Engineer: The target is a bacterial CMP/dCMP-type deaminase domain-containing protein.

Target sequence: MIEYHELDDKDRDLIRAASEAIERNYSDPRHTVGAAVLCSSGTIHVGVNVECCGYGPCAEPIAIGRAITEGEREIERIVAVSGPSEPHSVLSPCGNCRQLLYDYAPECWVILPQASRIVKIRARYLLPHAYGDSD

Starting minibinder: GPLELLYLLEQYFGNPQLSHRFEEDGKNYITYMFWDGKYQLYLVIELDEEGKPIGYKDQYFVVYDEEKDKWKEIEVDEDNVEEVLKKYIKKQ

Computed backbone of the complex, before any changes:
């Protein structure tokens, strides 16, 4: 059974970190999305997307890659947001990012929009079927 | 209406932290979320085809109920919003 959870203070801190990453680096169209991961160690790593012709890494893999490079073994939570300033839009992961999370961190919490709410769900549930369709 | 409530909430919270557009039953909406600690307020506004506000769908707090150890929704409107804000939001 798919279980959506309400956000807590860790999620707020994570959203703020992703927001600050993109606020500092926003440059349409090259950098429009910020992402943050919370590792089980308590450390947060951030990334921004890198848009380019024919290939544009999403912000999520960059944040994950930073965490892995620093020696982190487990990702507890992840969020991606877009826009130069508040209010930011929380983004659901794209298909490539969903597969990455399924393979590397299926039990991590993914913060995403669901209809009128912003909630979190385990990454493993993002591939089979989305609960409701707000996209 | 929803614009008056949005203005009031901005006086307590400042700008909303998050927004999210969605479609439901052929209608377009935007959610604004204001966040003060563990309290989340959602304001859901209906938009027309040009993206202009034309009404509201819902407005509520999501708060943690310590007695029941779970989250709950509290509906708000123009009649009760000030009371609810004073109870759950520490502005000062």
């Amino acid at each position: 059974m798919i279980e959506y959870h309400e956000l807590d203070d860790k999620d707020r801190d994570l959203i703020r970190a992703a927001s600050e990453a993109i606020e500092r680096n926003y440059s349409d169209p090259r950098h429009t999305v910020g992402a943050a991961v919370l590792c089980s160690s308590g450390t947060i790593h951030v990334g921004v997307n890198v848009e380019c012709c024919g290939y544009g890494p999403c912000a999520e893999p960059i944040a994950i890659g930073r965490a892995i490079t620093e020696g982190e073994r487990e990702i507890e939570r992840i969020v991606a947001v877009s826009g130069p300033s508040e209010p930011h839009s929380v983004l659901s992961p794209c298909g490539n990012c969903r597969q990455l999370l399924y393979d590397y961190a299926p039990e991590c919490w993914v913060i995403l929009p669901q209809a009128s709410r912003i909630v979190k769900i385990r990454a493993r549930y993002l591939l089979p079927h989305a609960y409701g369709d707000s996209d | 209406g929803p614009l008056e409530l949005l203005y009031l909430l901005e006086q307590y919270f400042g700008n909303p932290q998050l927004s999210h557009r969605f479609e439901e039953d052929g209608k377009n909406y935007i959610t604004y979320m204001f966040w003060d600690g563990k309290y989340q307020l959602y304001l859901v506004i209906e938009l027309d085809e040009e993206g202009k506000p034309i009404g509201y769908k819902d407005q509520y707090f999501v708060v943690y109920d310590e007695e029941k150890d779970k989250w709950k929704e509290i509906e708000v409107d123009e009649d009760n919003v000030e009371e609810v804000l004073k109870k759950y939001i520490k502005k000062q």

Analyst: All structures and binding outcomes here are computed, not measured.

Engineer: What do Q17T and F22N do in the binder's first strand?

Analyst: Computed binding goes down. Gln17 makes a backbone hydrogen bond with target His88, and Phe22 rests against target Ala115 and Ser116, whereas their replacements only graze the target. Hydrogen bonds from other binder residues to Ala115 and Ser116 also disappear. Either edit could be responsible.

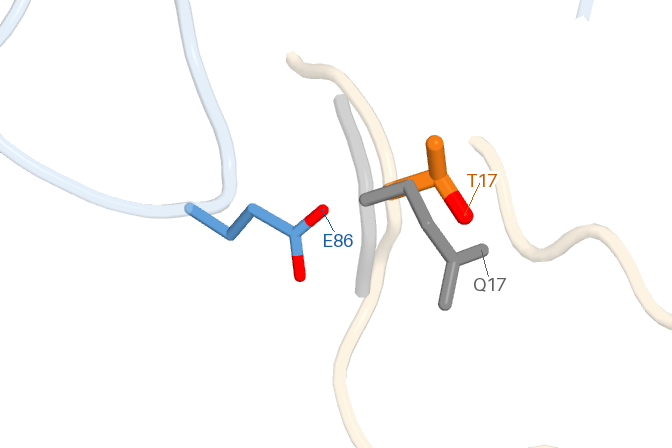
Q17T near target Glu86, with the old side chain gray, the new one orange and target residues blue. Throughout, dashed lines are the polar contacts of just the one model drawn; a bond that most other predictions lack is treated as absent in the text.

Engineer: How about L18V and H20Y in that strand, with Y60R in the fourth?

Analyst: The mutant is predicted to be very harmful. In the baseline, Leu18 nestles among target Ile15, His88, Val90 and Ile118, His20 meets target Pro113 and Ala115, and Tyr60 engages target Ser116 and Arg117. The mutant cannot be placed reliably, so its contacts are unknown.

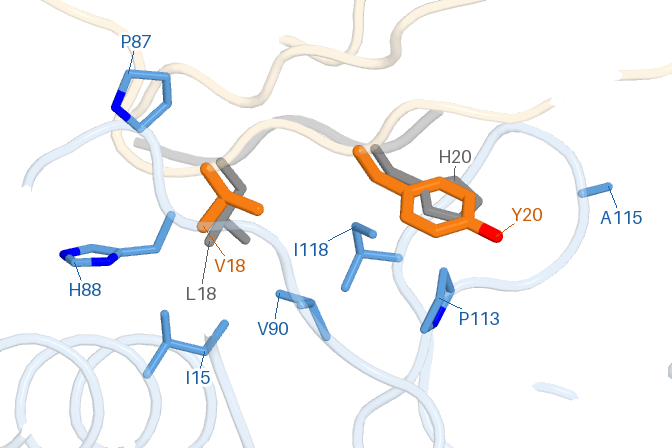
L18V and H20Y, with target Ile15, His88, Val90, Pro113, Ala115 and Ile118.

Engineer: And P16H in a loop, plus Q40L in the third strand?

Analyst: Computed binding drops sharply, and no dependable pose emerges. Pro16 normally sits against target Pro87, while Gln40 hydrogen-bonds to the backbone of target Leu7. A leucine side chain cannot make that bond, which may be part of the cost.

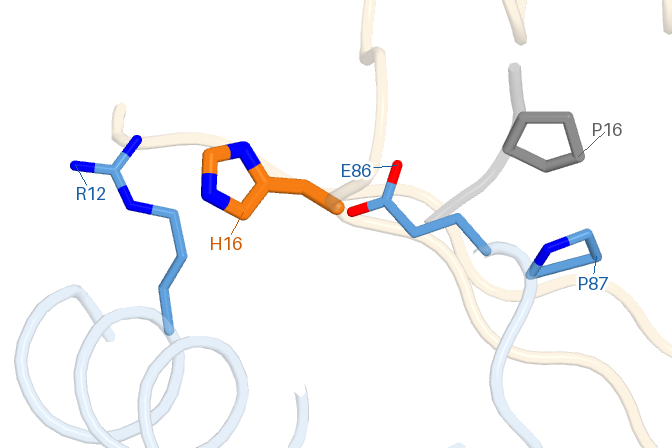
P16H laid onto the baseline pose, near target Arg12, Glu86 and Pro87.

Engineer: What about E73D in the fifth strand?

Analyst: It is predicted to be harmless, with no real gain, so the baseline stays. Aspartate is shorter but keeps the negative charge and the salt bridge to target Arg117.

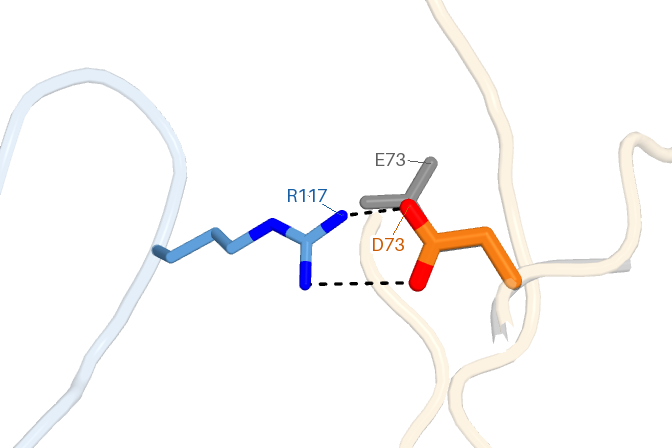
E73D beside target Arg117.

Engineer: What happens with Q17K and, in the fourth strand, V62F?

Analyst: The pair is predicted to boost binding and becomes the baseline. Lys17 keeps the backbone bond to target His88 and adds a salt bridge to target Glu86. Phe62 lies against target Arg117, whereas valine touches target Glu6. Charge pairing and the broader ring may both help, but their effects aren't separated.

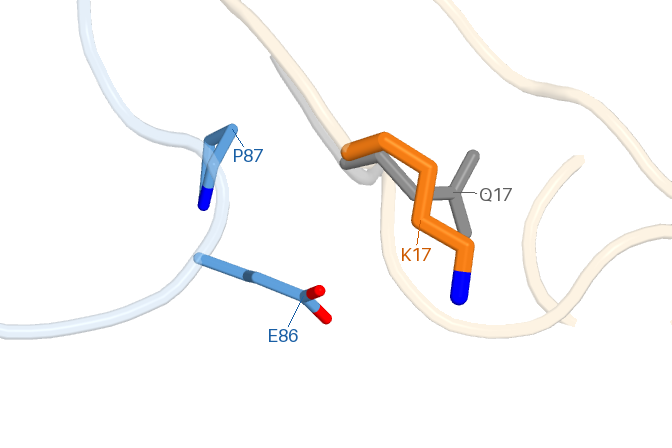
Q17K beside target Glu86 and Pro87.

Engineer: How does L18Y fare on that baseline?

Analyst: It is computed to be strongly unfavorable. Leu18 fits against target Ile15, His88 and Ile118, a largely nonpolar patch that may not accommodate tyrosine's bulk or hydroxyl. There is no reliable pose to confirm that.

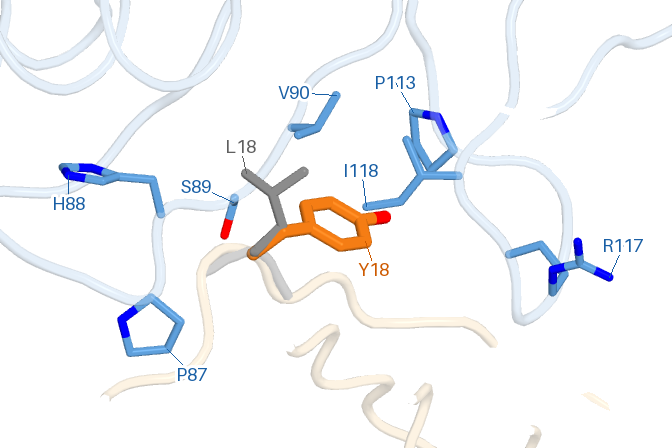
L18Y among target residues including His88, Val90 and Ile118.

Engineer: And L18F, the same ring without the hydroxyl?

Analyst: Computed binding again falls steeply, and the binder's placement is uncertain. Phenylalanine is hydrophobic like leucine, so ring size or shape is a likelier problem than polarity.

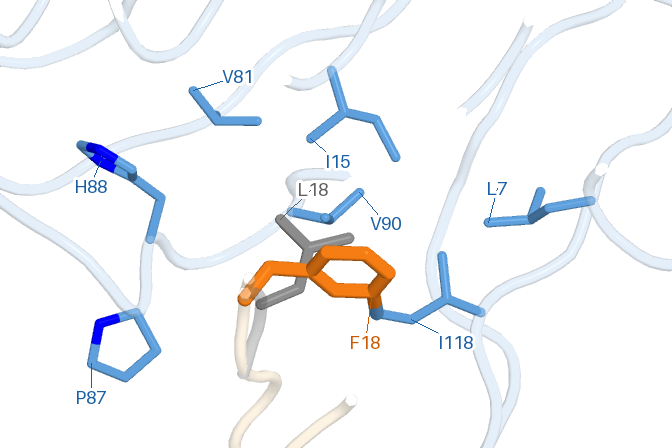
L18F among target residues including Ile15, His88, Val90 and Ile118.

Engineer: What does F22Y do?

Analyst: It is predicted to be helpful and is carried forward. Tyrosine covers target Ala115 and Ser116 just as phenylalanine does. Elsewhere, binder Trp35 trades target Ile15 for Leu7 and Asp8, but the contacts don't clearly explain the gain.

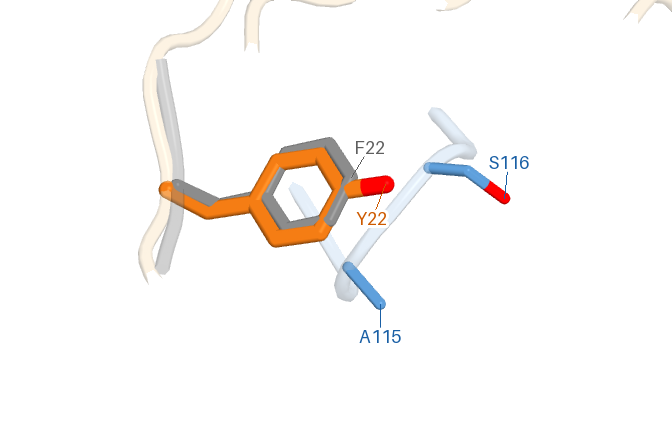
F22Y beside target Ala115 and Ser116.

Engineer: What about H20N, with M33I and D36K in the second strand?

Analyst: Computed binding goes up, and all three join the baseline. His20 leans on target Pro113, while Asn20 meets target Ser89 and hydrogen-bonds to the Val90 backbone. Ile33 keeps methionine's contact with target Ile118, and position 36 has no lasting contact before or after. A better fit along the target's strand may outweigh the loss of binder Lys17's salt bridge, though no single edit can be credited.

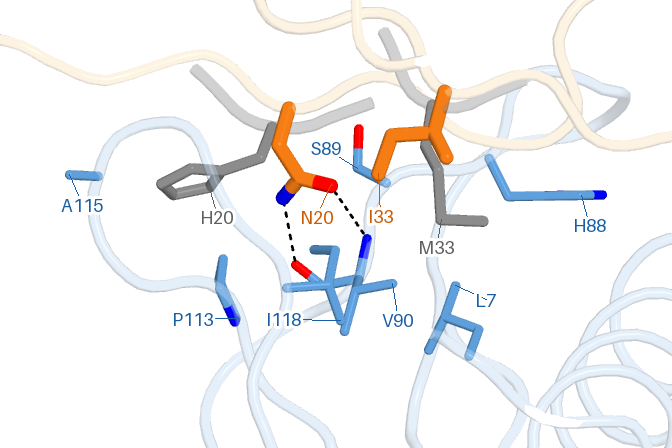
H20N and M33I, with target Ser89, Val90, Pro113 and Ile118.

Engineer: And shortening the binder's Gln40 with Q40N?

Analyst: That is computed to be favorable, and it is kept. Asn40 retains glutamine's hydrogen bond to target Arg12 and adds bonds to target Glu6 and the Leu7 backbone. An amide can both donate and accept hydrogen bonds, and the shorter one seems better placed among these partners.

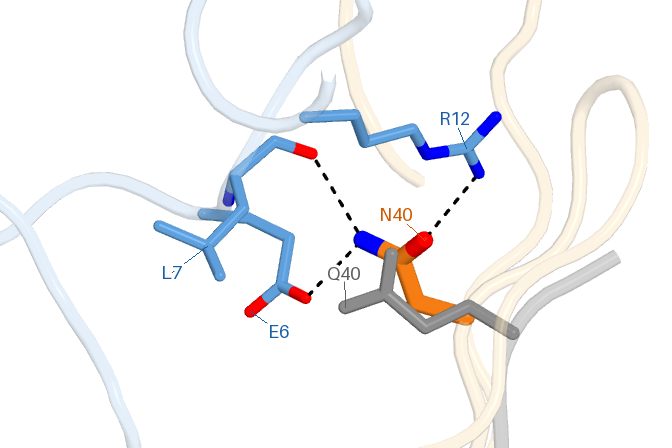
Q40N with target Glu6, Leu7 and Arg12.

Engineer: What does T31Y do in the second strand?

Analyst: It is predicted to diminish binding. Thr31 touches target Ser116 and bonds to its backbone. Tyrosine instead bonds to the backbone of target Ala115 and Arg117 and spreads from Ala115 to Ile118, but binder Asn20 and Tyr42 lose contact with Ile118. The ring may gain its contacts by displacing its neighbors.

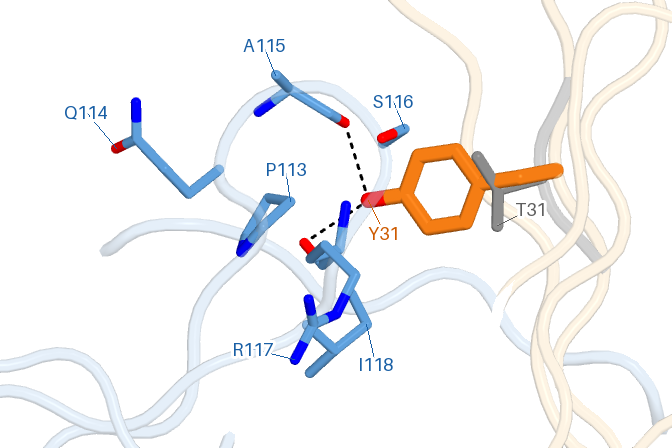
T31Y alongside the target stretch from Pro113 to Ile118.

Engineer: How about Y42I in the third strand?

Analyst: Computed binding declines. Tyr42 spans target Glu6, Arg117 and Ile118, hydrogen-bonding to Glu6 and the Ile118 backbone. Isoleucine reaches only Arg117, and binder Tyr60 also loses its hold on target Ser116 and Arg117. Tyrosine's reach and hydroxyl probably both matter.

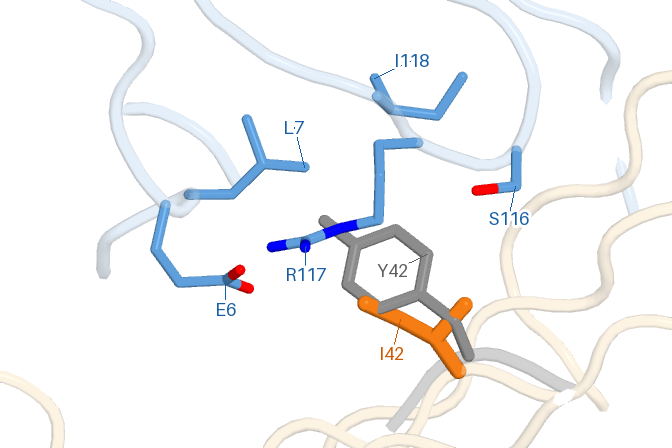
Y42I with target Glu6, Ser116, Arg117 and Ile118.

Engineer: And N40F?

Analyst: This edit is predicted to be severely harmful, leaving no trustworthy pose. A phenyl ring cannot replace Asn40's hydrogen bonds to target Glu6, Leu7 and Arg12. The site appears to need polarity, consistent with the earlier mutant containing Q40L.

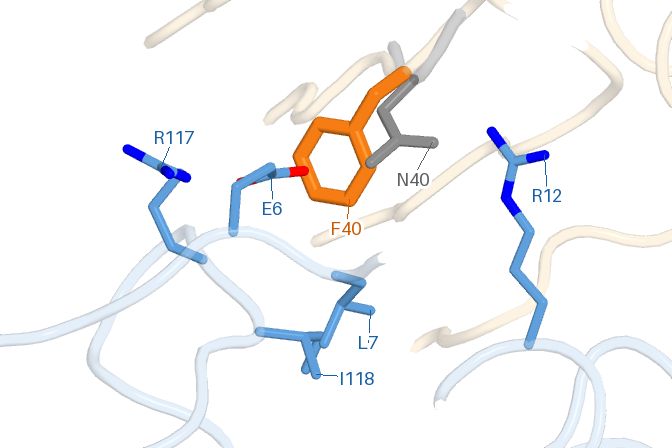
N40F laid onto the baseline pose, near target Glu6, Leu7 and Arg12.

Engineer: What about L18I?

Analyst: Computed binding is essentially unchanged, and the baseline keeps leucine. Isoleucine still touches target His88 and Val90, though it loses target Ile15. An aliphatic side chain of the same size seems to be enough.

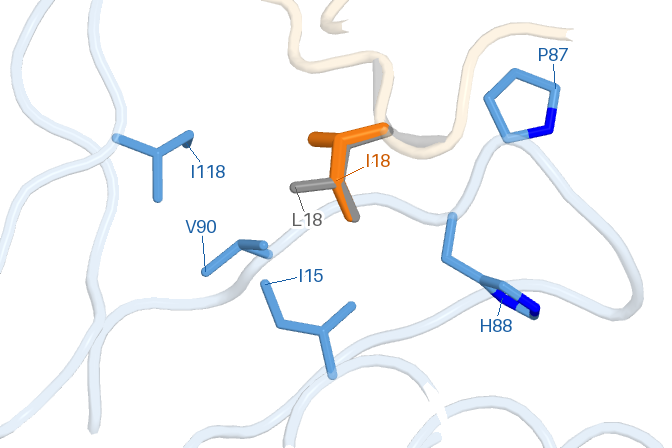
L18I with target Ile15, His88 and Val90.

Engineer: What happens with L18S and Y42M together?

Analyst: They are predicted to diminish binding greatly, and the complex is too uncertain to read. Serine presumably gives up leucine's nonpolar contact with target Ile15 and Val90, while methionine lacks tyrosine's ring and hydroxyl. Their shares of the loss are unknown.

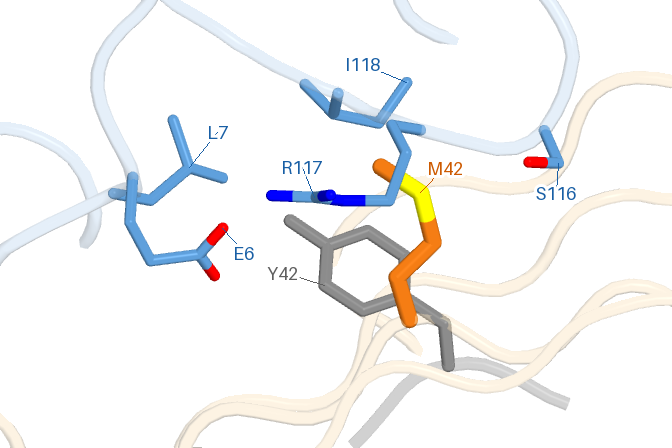
Y42M laid onto the baseline pose, near target Glu6, Arg117 and Ile118.

Engineer: And K38M in a loop, with Y42F and F62I?

Analyst: The mutant is computed to be highly unfavorable. Position 38 only brushes target Arg12 either way. Phe42 still lies against target Arg117 and Ile118 but loses tyrosine's hydrogen bonds, while Ile62 keeps target Glu6 and loses Arg117. Binder Asn40 also lets go of Glu6. The missing hydroxyl is a plausible cause, though it isn't isolated.

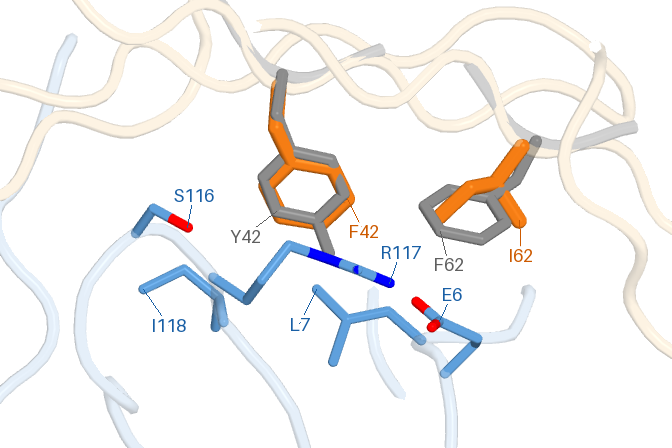
Y42F and F62I, with target Glu6, Arg117 and Ile118.

Engineer: Which design comes out best overall?

Analyst: The one carrying Q17K, H20N, F22Y, M33I, D36K, Q40N and V62F. Its predicted binding is far better than the starting design's, and its interface is modelled with confidence.

Final sequence: GPLELLYLLEQYFGNPKLSNRYEEDGKNYITYIFWKGKYNLYLVIELDEEGKPIGYKDQYFFVYDEEKDKWKEIEVDEDNVEEVLKKYIKKQ

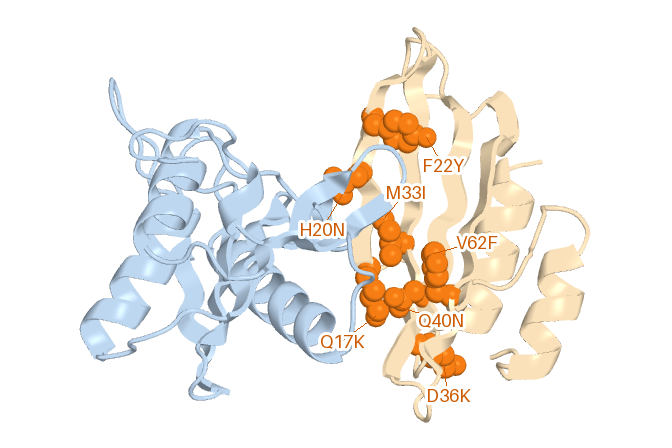
The final complex, with the target pale blue, the binder pale orange and side chains that differ from the start as orange spheres.

Engineer: So what does this target want from a binder?

Analyst: The predictions favor a binder strand running along target His88 to Val90, with backbone hydrogen bonds from Lys17 and Ser19, a small amide at position 20, and leucine or isoleucine at 18. They also favor a polar network around target Glu6, Leu7 and Arg12, built on binder Asn40, with Tyr42 linking Glu6 to the target's Ile118 backbone.

Aromatic side chains cover the surrounding surface: binder Tyr22 on target Ala115 and Ser116, binder Trp35 on target Arg12 and Ile15, and binder Tyr60 and Phe62 on target Arg117. In the binder, the predictions argue against a ring at 18, a hydrophobic side chain at 40, tyrosine in place of the compact Thr31, and replacements for Tyr42 that give up its hydrogen bonds.